The binder covered a largely helical surface of an ArsR family transcriptional regulator, where leucine, methionine and aromatic side chains lay among charged residues. It was a 64-residue minibinder with three helices, the second of which ran across the middle of this surface.

Target sequence: MRSAGTAMDSIDDLRALRIARALGDPTRFVIYRHIIDAGEMRCGDVGVDTPVQASTVSHHLRVLSEAGLIGSRREGQGVYYRVISASLGGYLRFMRNLERKGRLHASSPV

Starting binder sequence: MDDDDEITIEEAERILRTFAELAKKNPGIYNDFFRGVSAYLYILYKRNGDDEAAAEVLELARRR

In silico complex, binder last:
Amino acid sequence: MRSAGTAMDSIDDLRALRIARALGDPTRFVIYRHIIDAGEMRCGDVGVDTPVQASTVSHHLRVLSEAGLIGSRREGQGVYYRVISASLGGYLRFMRNLERKGRLHASSPV
Amino acid sequence: MDDDDEITIEEAERILRTFAELAKKNPGIYNDFFRGVSAYLYILYKRNGDDEAAAEVLELARRR
Repeated sequence: MRSAGTAMDSIDDLRALRIARALGDPTRFVIYRHIIDAGEMRCGDVGVDTPVQASTVSHHLRVLSEAGLIGSRREGQGVYYRVISASLGGYLRFMRNLERKGRLHASSPV
Repeated sequence: MDDDDEITIEEAERILRTFAELAKKNPGIYNDFFRGVSAYLYILYKRNGDDEAAAEVLELARRR
């Protein structure tokens, strides 16, 4: 076994990749932004202003939820979504580390 | 205090520029990374009331 400590870096990498892929789809990005702007959005309102069909909106919401970018709550017969902003904070810290490694690789004169 | 909010707009903008450059040579995942950083910046600009910067970062993300 090459290293005993790979799990923590791998989990952070996996989490960041899920977020990146979830936000990389233009339709999901628009959906995510609309939830941010609304603060909280009822499930039936999601997808009204998007080019995708309603049957695919549920898939996009599931991908965002599985990435930890949105959370849901049920109230009566309604499901409501809101952004989990802590997930973006973690993503940005991971991306800062990745960007720093890229700068060391490309620009360091030592 | 919320330590998760210490990544500054300036730092996020630098990260965004780096990923835009990397995406020119290796699109795919770096465009995904670019959009993720753009979402973060969008939130910060909107919180600051800087609607012009928020619109600009969306346009950059849309081009990806």

All structures and outcomes were computed predictions of the interface, and none was checked by experiment. Each design was made from the best one so far, called the baseline, and compared with it.

The first design carried A12Y/R35K. Binder A12 in helix 1 had no stable target contact, while R35 in helix 2 lay against target L23 and G24 and hydrogen-bonded to the G24 backbone. The modelled interface deteriorated sharply, and the binder could not be placed reliably. Lysine may have failed to reproduce the arginine contacts, but the bulky tyrosine could also have been responsible.

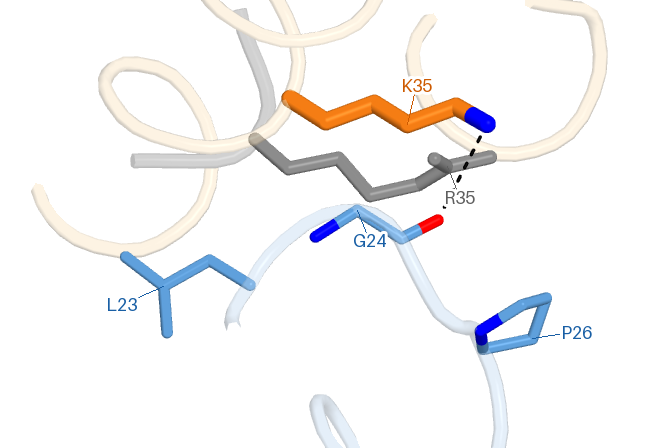
R35K beside target L23, G24 and P26, with the old side chain in gray, the new one in orange and target residues in blue. These views use one predicted model apiece and draw its polar contacts as dashes; the text follows the consensus of the predictions, so the two can differ.

T18A/G36F changed a helix 1 threonine that hydrogen-bonded to target E99 and a helix 2 glycine that grazed target L23, L88, Y91 and L92. This design scored below the baseline, with an uncertain binding mode. Phenylalanine may have crowded a close approach between the chains, although the loss of threonine was not tested separately here.

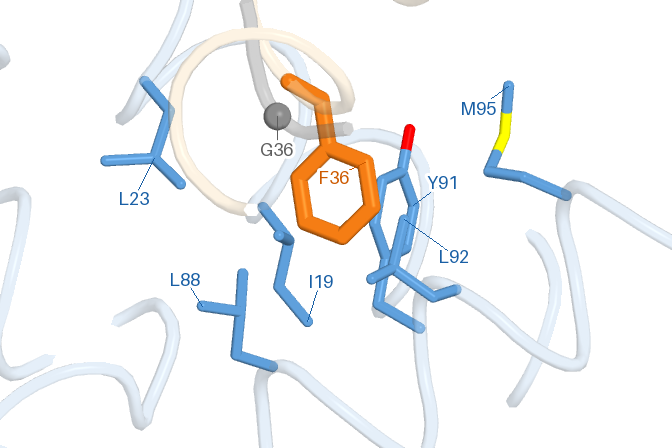
G36F among target L23, L88, Y91 and L92.

In I15V/D32A, two binder side chains were shortened: I15, which touched target R96 and E99, and D32, which touched target A20 and G24. The modelled interface deteriorated. No dependable placement emerged, so any loss of packing could not be traced to either substitution.

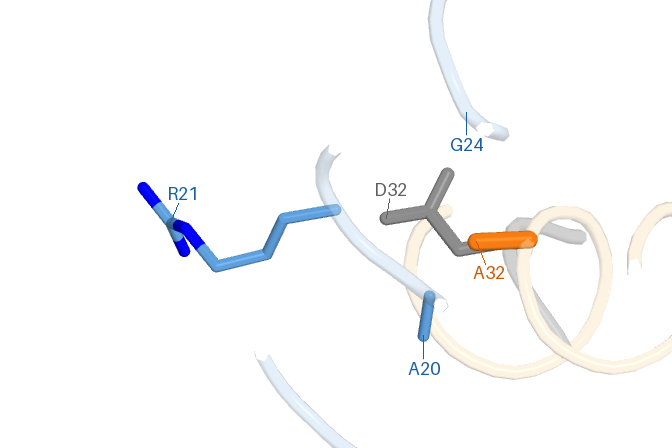
D32A near target A20, R21 and G24.

A39M replaced a helix 2 alanine facing target F29 and Y32. The design scored far above the baseline and took its place. Methionine kept both contacts and also reached target R33 and I36, suggesting that its long, flexible, nonpolar side chain filled space that alanine had left empty.

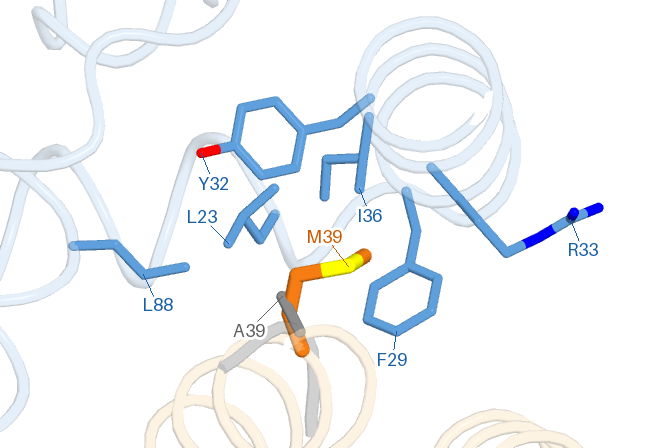
A39M with target F29, Y32, R33 and I36.

R35I acted on an arginine that now rested against target G24 and F29. A large deterioration of the modelled interface followed. Isoleucine touched target L23 and F29, and neighbouring contacts shifted: binder F33 exchanged packing against target L17 and L98 for Y91, and target I36 met binder Y42 instead of M39. A side chain branched close to the backbone may have altered how helix 2 sat.

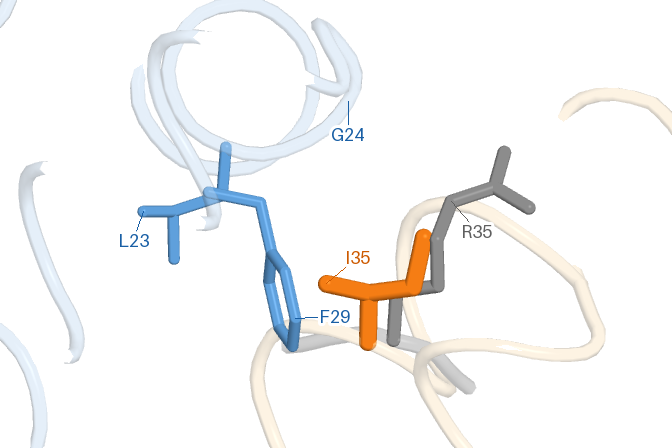
R35I beside target L23, G24 and F29.

Y40F removed the hydroxyl from a helix 2 tyrosine lying against target L88 and L92. The result scored below the baseline. Phenylalanine touched the same leucines, so the contacts did not explain the difference.

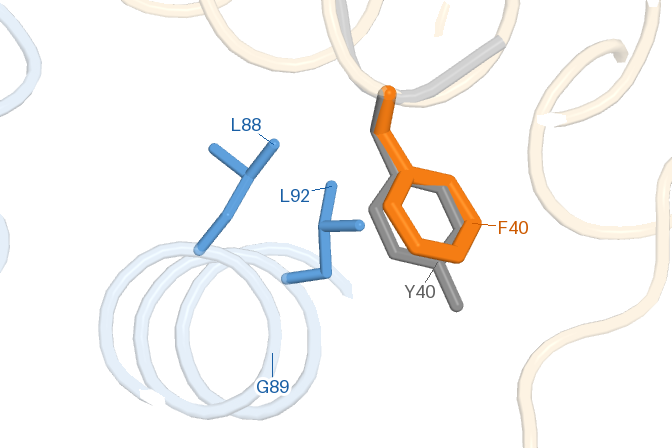
Y40F near target L88, G89 and L92.

E6D shortened an acidic residue in the binder's N-terminal loop that had no lasting contact with the target. The modelled interface was essentially unchanged, and E6 was retained. Aspartate only brushed target R93, consistent with a peripheral position.

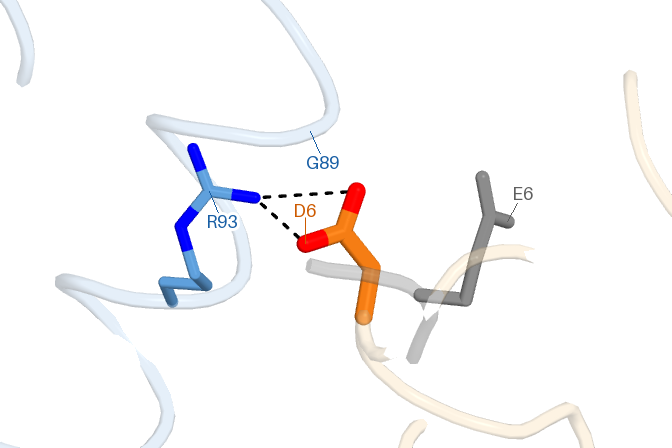
E6D near target G89 and R93.

R35H/G36A altered adjacent helix 2 residues, the arginine against target G24 and F29 and the glycine in glancing contact with target L23, L88, Y91 and L92. The modelled interface improved, and both substitutions joined A39M in the baseline. Histidine kept the arginine's partners, and alanine settled against target Y91. Helix 1 contacts also changed, with binder T18 losing its hydrogen bond to target E99 and meeting L104. The added methyl group may have filled a small gap and stabilized the helix, but neither substitution could be credited alone.

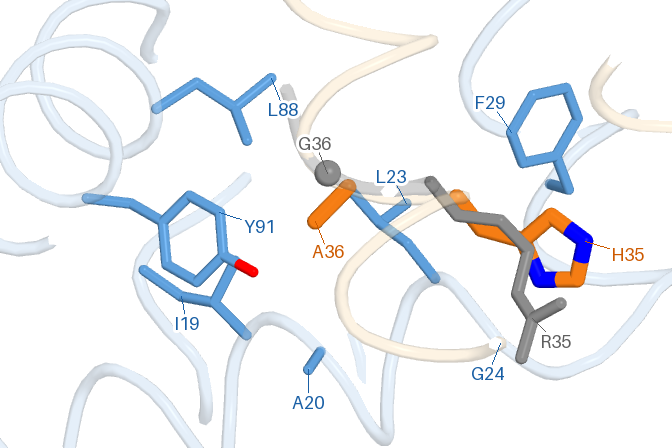
R35H/G36A with target L23, G24, F29 and Y91.

M39Q exchanged the methionine, by then surrounded by target L23, F29, Y32, R33, I36 and L88, for a side chain of similar length. It scored far below the baseline and gave no reliable binding mode. Length alone appeared insufficient, probably because a polar amide is costly to bury in mostly nonpolar surroundings.

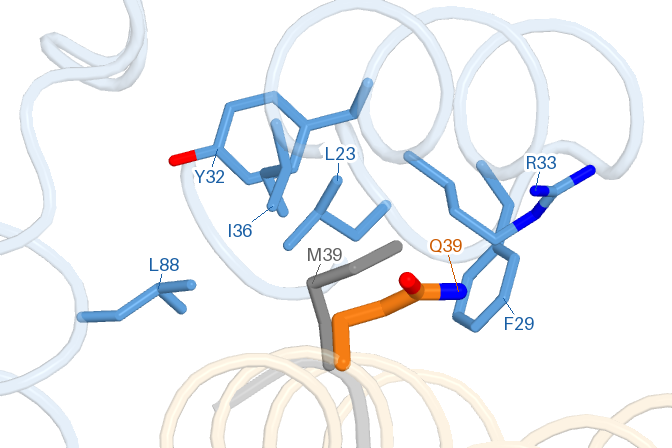
M39Q laid onto the earlier design's pose, among target L23, F29, Y32, R33, I36 and L88.

F19Q replaced a helix 1 ring that contacted target M95 and L104. The modelled interface deteriorated. Glutamine hardly reached M95, and binder L22 lost contact with target H105. The aromatic ring probably helped hold helix 1 against this hydrophobic patch and the adjoining target loop.

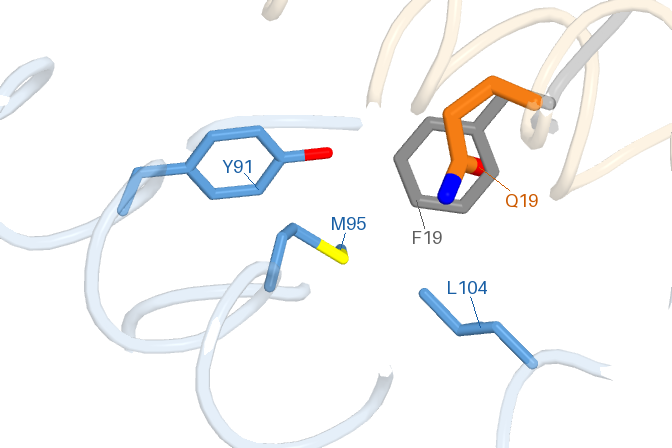
F19Q beside target Y91, M95 and L104.

I7V trimmed one carbon from a binder loop residue lying against target L92, R93 and R96. This design scored above the baseline, and V7 was carried forward. Valine kept the same partners, while binder I15 lost target L92, binder Y42 lost target I36, and binder R47 lost a hydrogen bond to target S85. These changes offered no clear reason for the gain.

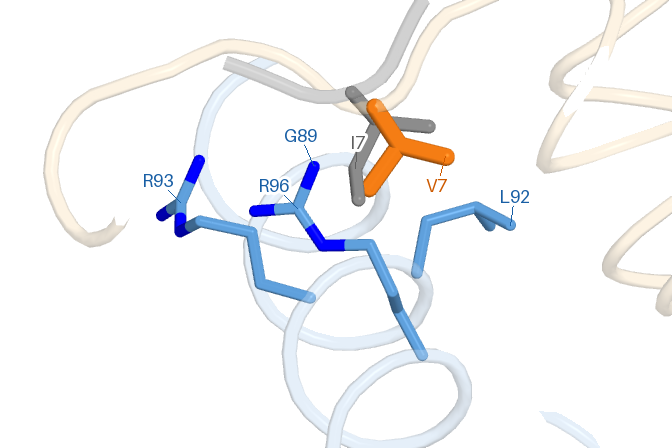
I7V with target L92, R93 and R96.

Y40F/A61V combined changes at the tyrosine against target L88 and L92 and at a helix 3 alanine against target F29. The pair scored below the baseline. Valine still touched F29, whereas phenylalanine now lay among target I19, L23, L69, L88 and Y91, and binder T18 and F19 both lost target L104. The ring's new position may have come at the expense of helix 1 packing, although a contribution from A61V could not be excluded.

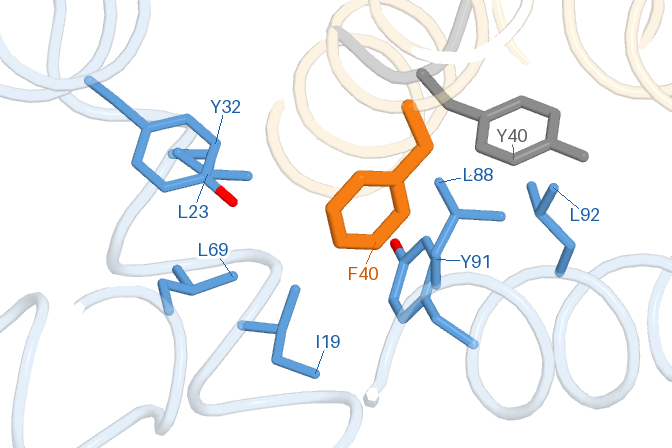
Y40F among target I19, L23, L69, L88 and Y91.

T18M lengthened a helix 1 residue that touched target L104. The design scored about level with the baseline and was not adopted. Methionine reached both E99 and L104 of the target, but extra contact at this edge apparently added little.

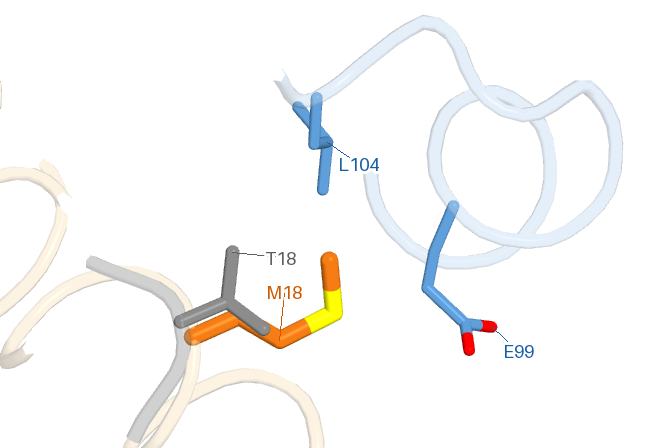
T18M beside target E99 and L104.

R14Y replaced a helix 1 arginine that lay against target E99 and formed a salt bridge with it. The modelled interface held roughly steady, and R14 stayed. Tyrosine preserved the packing without the charge pair, suggesting that this salt bridge was dispensable.

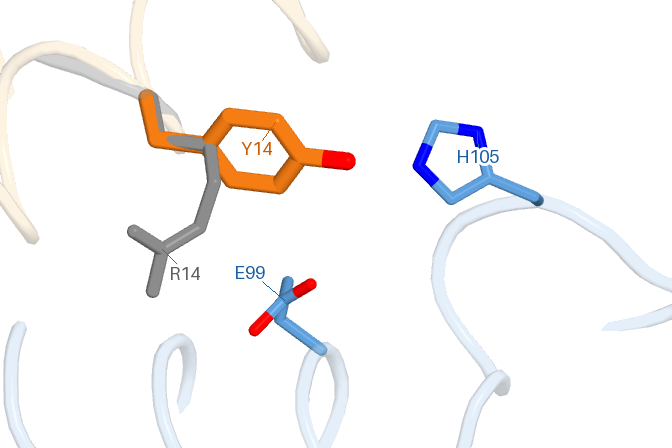
R14Y near target E99 and H105.

Y40F was then made alone in the current baseline, where the tyrosine still contacted target L88 and L92. The modelled interface deteriorated. Phenylalanine kept both leucines and added target I19, L23, Y32, L69 and Y91, but binder T18 and F19 lost target L104, and binder V37 lost target L92. Because Y40F fell short with or without this rearrangement, the hydroxyl itself seemed to matter, although no hydrogen-bond partner for it was seen on the target.

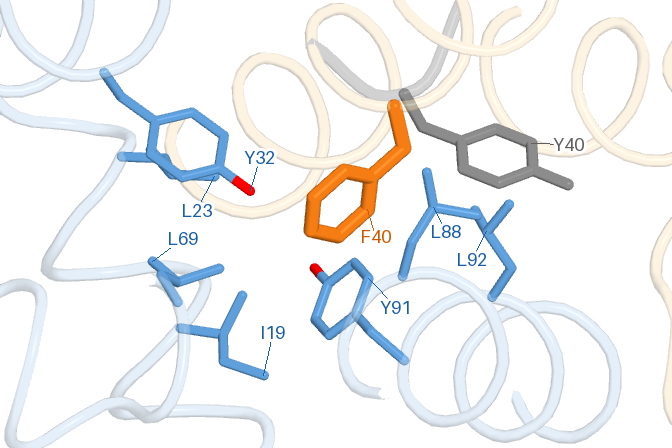
Y40F among target I19, L23, Y32, L69, L88, Y91 and L92.

A36S added a hydroxyl to the helix 2 alanine resting against target Y91. The design scored far below the baseline. Serine touched target L23 and Y91 and hydrogen-bonded to Y91; among other shifts, binder E11 lost its salt bridge with target R100 and its packing against R96. The new hydrogen bond probably did not repay the cost of removing water from a polar group in this tight, hydrophobic site.

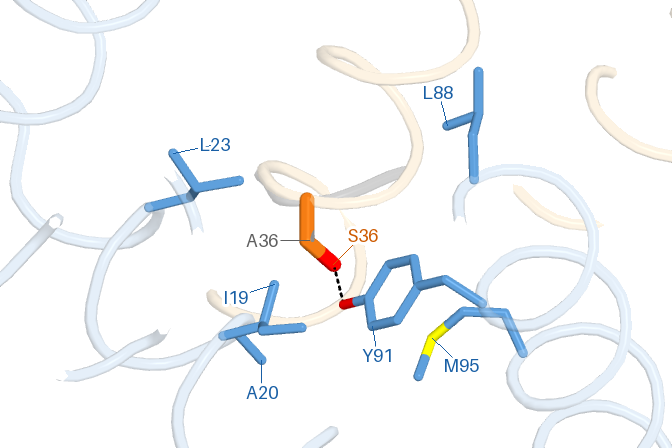
A36S with target L23, L88, Y91 and M95.

K25R exchanged one basic residue for another at a helix 1 position with no persistent target contact. It made no appreciable difference to the modelled interface, and K25 was kept. Arginine only skimmed target A106, presumably too lightly to matter.

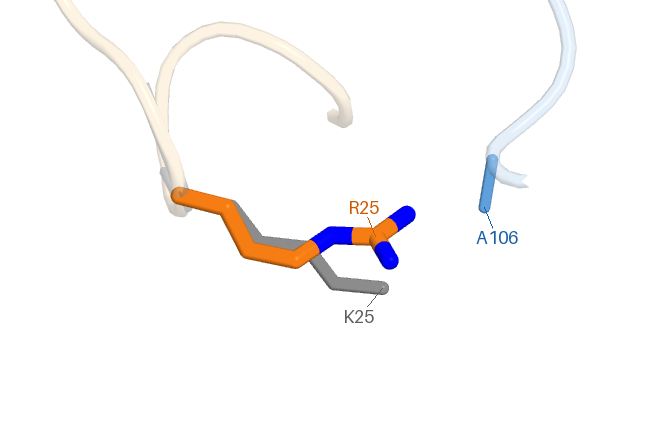
K25R near target A106.

The best design overall carried I7V/R35H/G36A/A39M. It scored far above the starting binder, and its interface was predicted with confidence.

Final binder sequence: MDDDDEVTIEEAERILRTFAELAKKNPGIYNDFFHAVSMYLYILYKRNGDDEAAAEVLELARRR

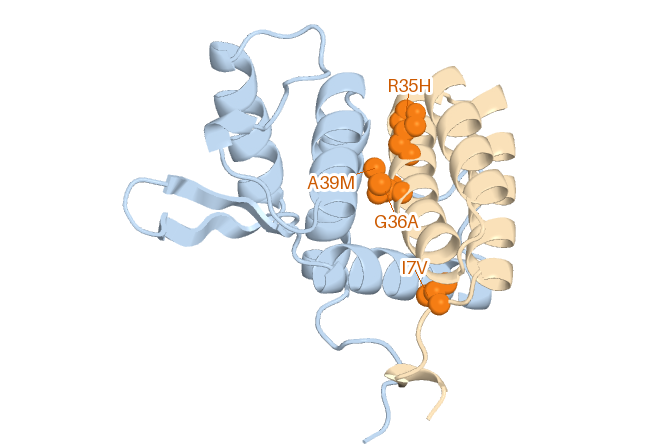
The final complex, with the target in pale blue, the binder in pale orange and the side chains of I7V/R35H/G36A/A39M as orange spheres.

Taken together, the predictions favored an interface centred on binder helix 2. The clearest preference was for a long nonpolar side chain at position 39, where methionine met target F29, Y32, R33 and L88. Histidine at 35 and a small nonpolar alanine at 36 were favored as a pair, facing target G24, F29 and Y91, and tyrosine was consistently preferred to phenylalanine at 40. Outside this helix, the predictions favored phenylalanine at 19 against target M95 and L104, and valine at 7 against target L92, R93 and R96. Binder F33 against target Y91 and M95, binder Y42 hydrogen-bonded to target D37, and binder E11 paired with target R96 and R100 also formed part of the interface, but were never varied.

Binder positions 6, 14, 18 and 25 each tolerated a single substitution without benefit. The predictions disfavored glutamine at 19 or 39, serine at 36 and isoleucine at 35, as well as the pairs A12Y/R35K, T18A/G36F and I15V/D32A. On this surface they rewarded nonpolar side chains fitted to the available space, whereas an extra hydrogen bond or a wider set of contacts did not by itself improve the modelled interface.